Minibinder variants against a bacterial DUF3237 domain-containing protein

The target was a bacterial DUF3237 domain-containing protein.

Target sequence: MKEVLTIRVAITDCLEVKGKSECARMILFDGTCDCEYFKGKVLPGGVDTQKDLAGKETMLSARYILEGQDSEGQNCRIFIENNGQVDKNGQISAIPHIITDSNALSFLENAELKSTVEGIEGGVLVHIFLMS

Starting binder sequence: SKELRKRVTKQYFERMEELKEEEQELEEKIASGEYGGEELEELKERLKQVRIEQFNLYMRYQTFLANN

All structures and binding outcomes here were computational predictions, and none was measured.

The first variant, Phe55Tyr, pushed predicted binding upward. On the binder's second helix, Phe55 had rested against target Ile11 and Val124. Tyrosine kept Ile11, exchanged Val124 for Cys14 and Ile27, and hydrogen-bonded to target Gln50. A ring with a polar edge probably suited this mix of nonpolar and polar strand residues. This variant became the reference, the best design so far and the base for further mutations.

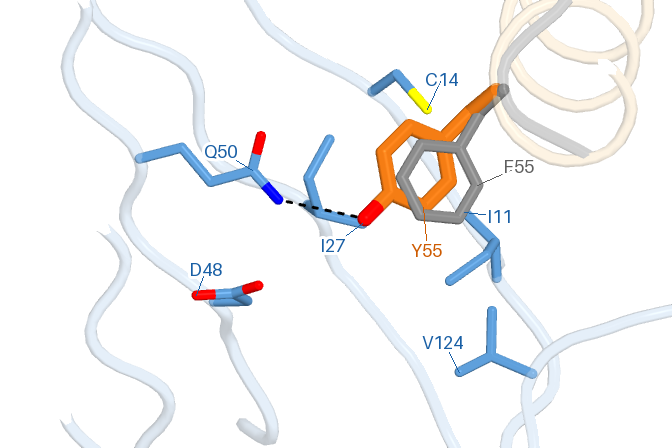
Phe55Tyr near target Ile11, Cys14, Ile27 and Gln50, with the old side chain gray, the new one orange and target residues blue. Each close-up shows one of several predicted models, with close polar atoms joined by dashes; the text counts only contacts that most of the models share.

Next came Arg51Ser/Tyr58Trp, which neither raised nor lowered the computed affinity. Serine, like arginine before it, only grazed target Cys14. Tyr58 had lacked a steady partner, whereas the larger tryptophan reached target Val86. Binder Gln62 also met Val86, and binder Met59 gained target Glu118 and Gly119. The added contact brought no net benefit, and the reference was kept.

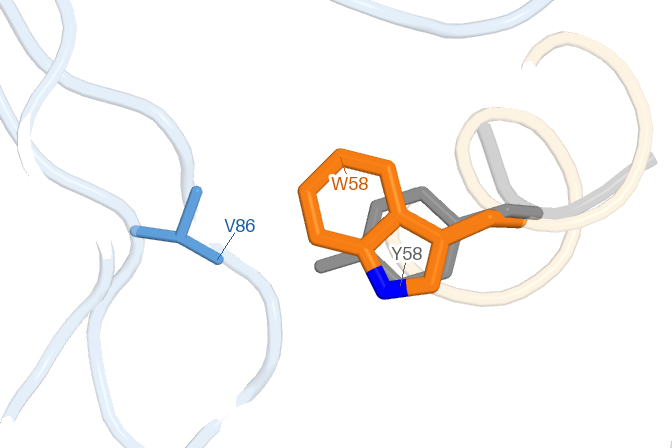
Tyr58Trp beside target Val86.

The binder bearing Ile52Thr was predicted to stick far worse than the reference. Ile52, also on the second helix, had lain across target strand residues Ile11, Thr12 and Asp13. With threonine, the complex could not be modelled reliably. Threonine is branched like isoleucine but smaller and carries a hydroxyl, so this spot may have needed a fully nonpolar side chain. The mutation was dropped.

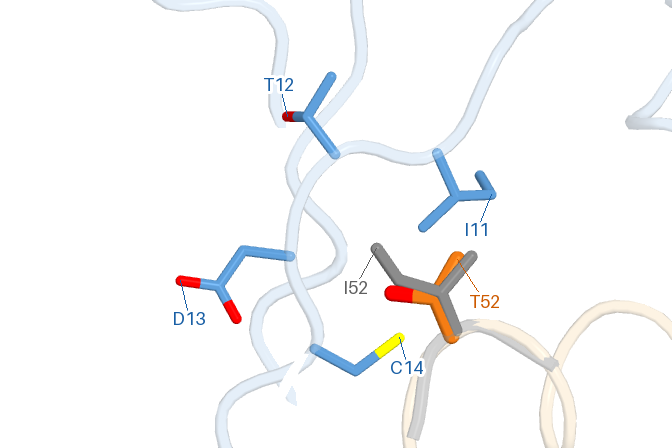
Ile52Thr overlaid on the reference pose, with target Ile11, Thr12, Asp13 and Cys14.

In silico, the affinity of Tyr58Trp alone was on par with the reference. Tryptophan again reached target Val86, binder Met59 again picked up target Glu118 and Gly119, and binder Ala66 formed a backbone hydrogen bond with target Asn89. Covering Val86 from this position apparently added little, so Tyr58 stayed.

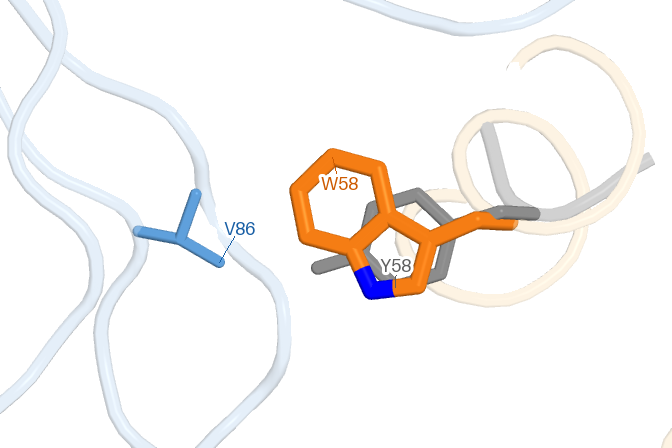
Tyr58Trp, as a single mutation, next to target Val86.

Arg51Ile/Ile52Gln rendered the modelled binder much less sticky. Arg51 had only brushed target Cys14, while Ile52 had covered target Ile11 through Asp13. No dependable placement emerged for the variant. The mutations were not separated, but a polar amide at position 52 was the likelier cause, given the threonine result. Neither was kept.

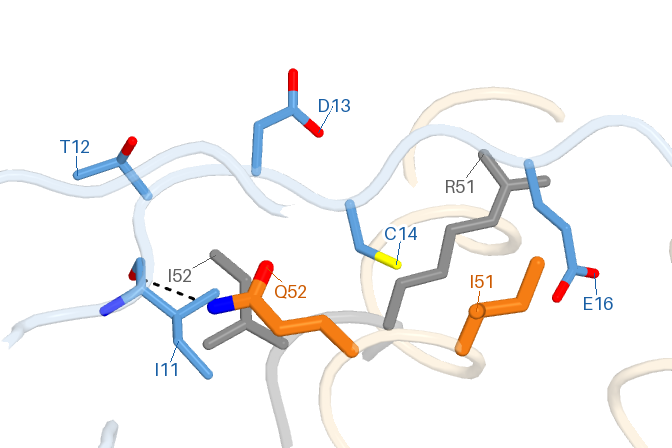
Arg51Ile/Ile52Gln near target Ile11, Thr12, Asp13, Cys14 and Glu16.

The next variant, Met59Trp/Arg60Thr, tended to worsen predicted binding. Tryptophan kept methionine's contacts with target Ile92 and Val124 and added Val117, but the short threonine scarcely reached target Gly119 and Ile120, where arginine had rested. Binder Tyr55 lost target Cys14 and its hydrogen bond to Gln50, and binder Glu23 came close to the like-charged target Glu16. The bulky indole may have shifted the helix, though either mutation could have been responsible. The reference stood.

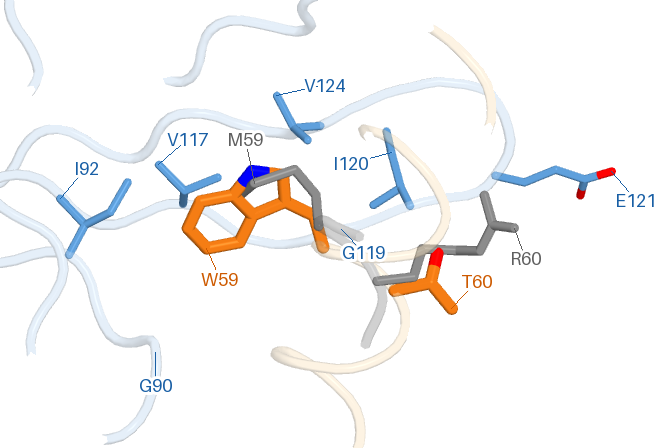
Met59Trp/Arg60Thr among target Ile92, Val117, Gly119, Ile120 and Val124.

Tyr55Leu/Asn56Thr moved computed binding downward. Leucine still touched target Ile11 and Ile27 but gave up Cys14 and the Gln50 hydrogen bond. Asn56 had skimmed target Ile11, Gly122 and Gly123, whereas threonine settled against Gly122. Binder Met59 also lost target Ile92. Removing the flat ring at position 55 was a plausible cause, although it was not isolated. The pair was discarded.

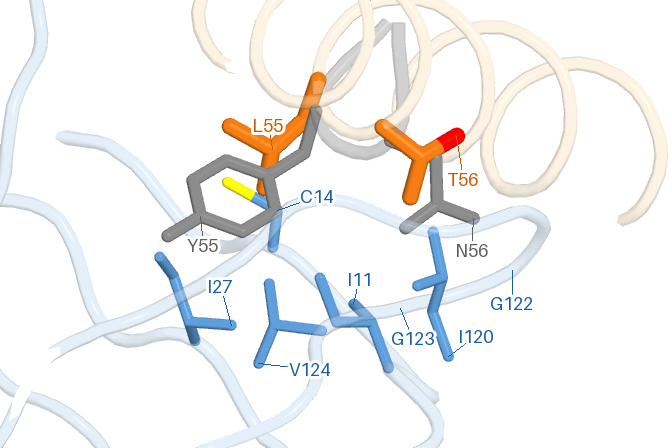
Tyr55Leu/Asn56Thr with target Ile11, Cys14, Ile27, Gly122 and Gly123.

With Gln62Arg/Leu65Met, near the binder's C-terminus, the predicted affinity was raised. Gln62 had made only glancing contact with target Asn89 and Gly90. The longer arginine lay against Gly90 and Ile92 and hydrogen-bonded to the Gly90 backbone, as a guanidinium group readily does with an exposed carbonyl. Leu65 had grazed target Asn89, and methionine found no lasting partner. The contacts pointed to arginine, but the gain belonged to the pair, and both entered the reference.

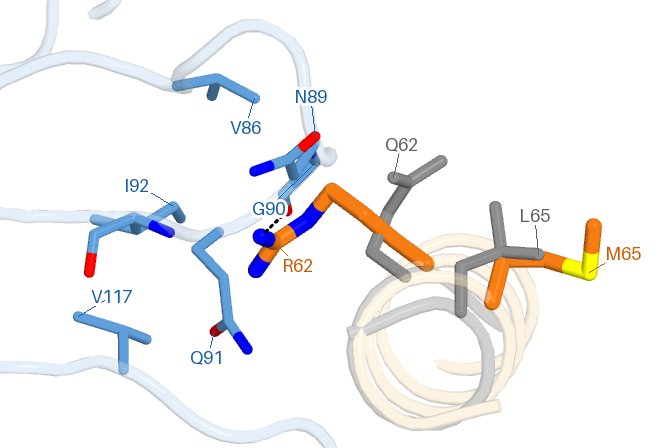
Gln62Arg/Leu65Met near target Asn89, Gly90, Gln91 and Ile92.

The binder carrying Lys48Arg/Ala66Ile was expected to hold the target about as well as the reference. Arginine preserved lysine's positive charge and its contact with target Asp13, and added a hydrogen bond to the backbone of target Thr12. Isoleucine kept alanine's contact with target Gln91 and extended to Gly90. Both ends of the binding surface seemed to tolerate these larger residues, but neither was carried forward.

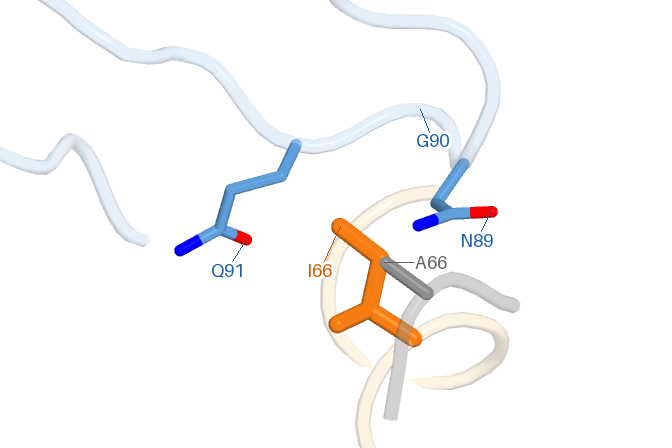
Ala66Ile beside target Asn89, Gly90 and Gln91.

For Lys48Glu/Arg62Glu, the modelled affinity declined sharply. Lys48 had sat against target Asp13, and Arg62 against target Gly90 and Ile92. The variant yielded no trustworthy complex. A carboxylate at position 48 would be expected to repel Asp13, and one at position 62 could not donate a hydrogen bond to the Gly90 backbone. Either or both may have mattered, and the reference was unchanged.

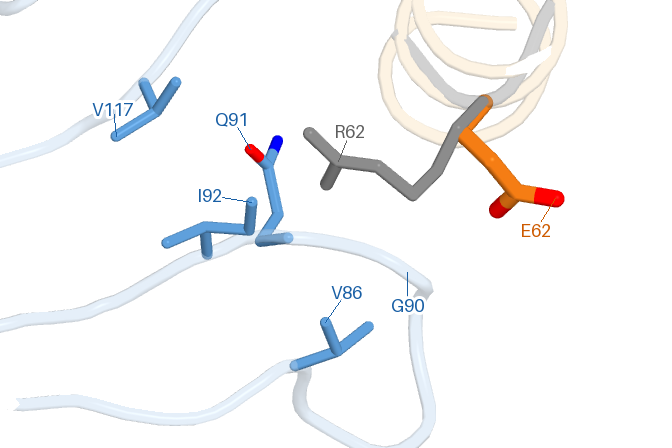
Arg62Glu overlaid on the reference pose, with target Gly90, Gln91, Ile92 and Val117.

Lys48Tyr made the binder far less sticky in the prediction. Where lysine had met target Asp13 there was now a neutral ring, and the binder's position on the target became uncertain. Since arginine had been tolerated, a positive charge near this aspartate seemed important, although the ring's shape could also have interfered. Lys48 was retained.

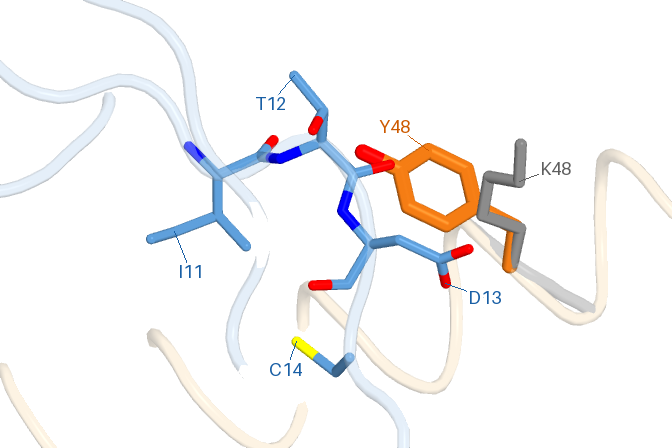
Lys48Tyr overlaid on the reference pose, near target Ile11, Thr12, Asp13 and Cys14.

Arg51Lys/Arg62Met followed, and tended to weaken computed binding. Lysine brushed target Cys14 just as arginine had. Methionine at position 62 still touched target Gly90 but lost the backbone hydrogen bond and the Ile92 contact. The salt bridge from binder Arg60 to target Glu121 also disappeared. With so little changed at position 51, the result suggested that Arg62 was contributing through its reach and its donor groups. Neither mutation was adopted.

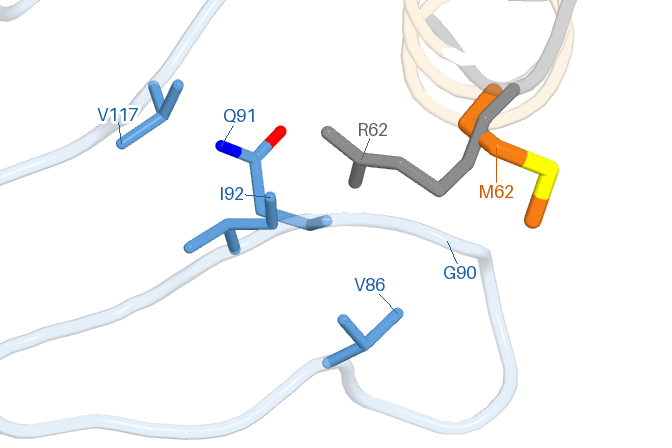
Arg62Met with target Gly90, Gln91, Ile92 and Val117.

Lys48Met/Arg60Lys pushed predicted binding steeply downward. Lys48 had contacted target Asp13, while Arg60 had lain along target Gly119 and Ile120 and paired with Glu121. No reliable binding mode was found. Position 60 kept its charge, whereas position 48 kept a slender, flexible chain but became neutral. This fitted a need for positive charge beside Asp13, without excluding an effect of Arg60Lys. The reference remained.

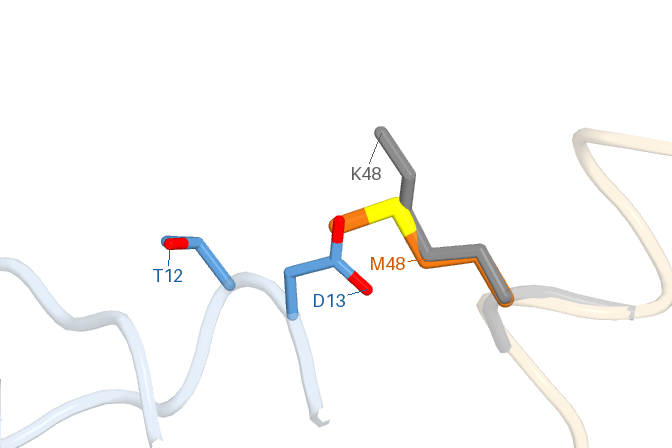
Lys48Met overlaid on the reference pose, beside target Thr12 and Asp13.

With Ile52Val/Met59Asn, the computed affinity rose above that of the reference. Valine covered the same target residues as isoleucine, Ile11, Thr12 and Asp13. It is close to threonine in shape, which suggested that polarity rather than size had been the earlier problem. Asparagine touched target Val124, as methionine had. Binder Thr63 gained target Glu118, and binder Ala66 made a backbone hydrogen bond with target Asn89. Smaller side chains may have let the helix sit closer, but neither mutation could be credited alone. This became the new reference.

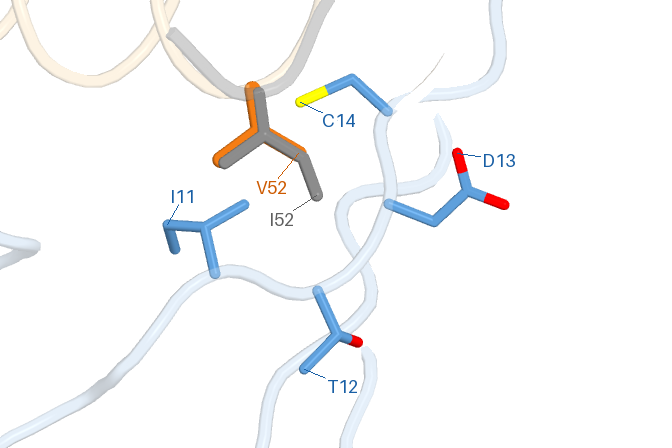
Ile52Val against target Ile11, Thr12, Asp13 and Cys14.

The binder bearing Arg60Glu was predicted to stick about as well as the reference. Glutamate kept the contact with target Ile120 but lost the salt bridge to Glu121, and binder Thr63 lost target Glu118. That a charge reversal mattered so little suggested the salt bridge was dispensable, perhaps because such pairs on a loop compete with water. Arg60 stayed.

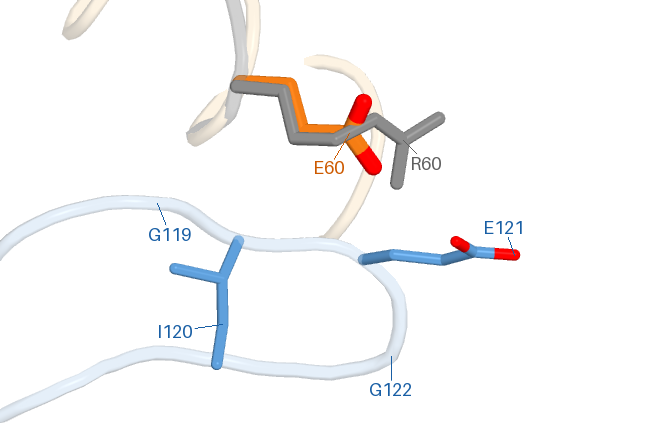
Arg60Glu near target Gly119, Ile120, Glu121 and Gly122.

In silico, the affinity of Tyr55His was level with the reference. Histidine kept tyrosine's contacts with target Ile11, Cys14 and Ile27 without the hydrogen bond to Gln50. That bond therefore looked optional, and the earlier gain over phenylalanine may have come from a polar ring settling against Cys14 and Ile27. Tyr55 was kept.

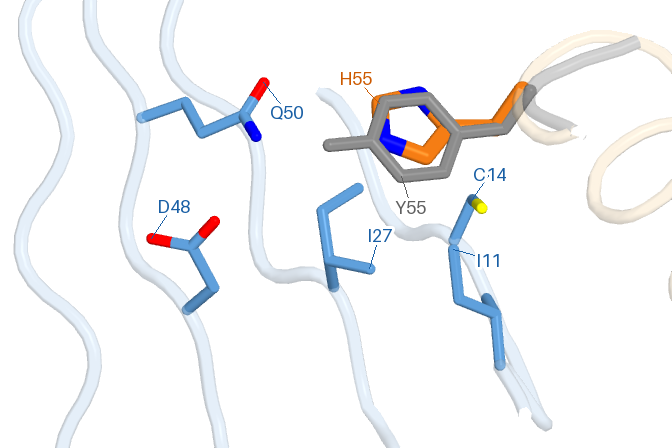
Tyr55His with target Ile11, Cys14, Ile27, Asp48 and Gln50.

The best design overall carried Ile52Val/Phe55Tyr/Met59Asn/Gln62Arg/Leu65Met. It was predicted to bind far better than the starting binder, and its interface was modelled with confidence.

Final binder sequence: SKELRKRVTKQYFERMEELKEEEQELEEKIASGEYGGEELEELKERLKQVRVEQYNLYNRYRTFMANN

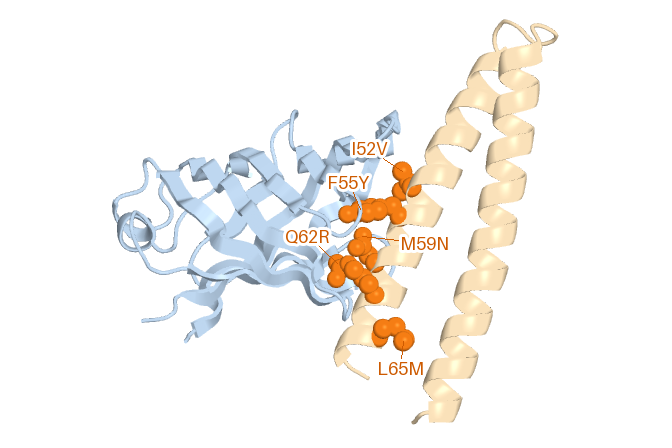
The final complex, with the target pale blue, the binder pale orange and the side chains that differ from the start shown as orange spheres.

For this target, the predictions favored one face of a helix laid across the strands and neighboring loops, with binder positions 48, 52, 55 and 62 appearing to matter most. They favored lysine or arginine at 48 beside target Asp13, and valine or isoleucine at 52 over target Ile11 through Asp13. Position 55 did best with tyrosine or histidine against target Ile11, Cys14 and Ile27. Position 62 did best with arginine, which in the final model touched target Ile92 and hydrogen-bonded to the backbones of Gly90 and Val117. Binder Asn59 at target Val124, Arg60 at Ile120, Thr63 at the Gly119 backbone and Ala66 at the Asn89 backbone completed the interface. The charge at 60 and extra bulk at 58 or 66 made little predicted difference. The predictions argued most strongly against neutral or acidic residues at 48 and polar ones at 52. On evidence from paired mutations only, they also disfavored leucine at 55, tryptophan at 59 together with threonine at 60, and methionine or glutamate at 62.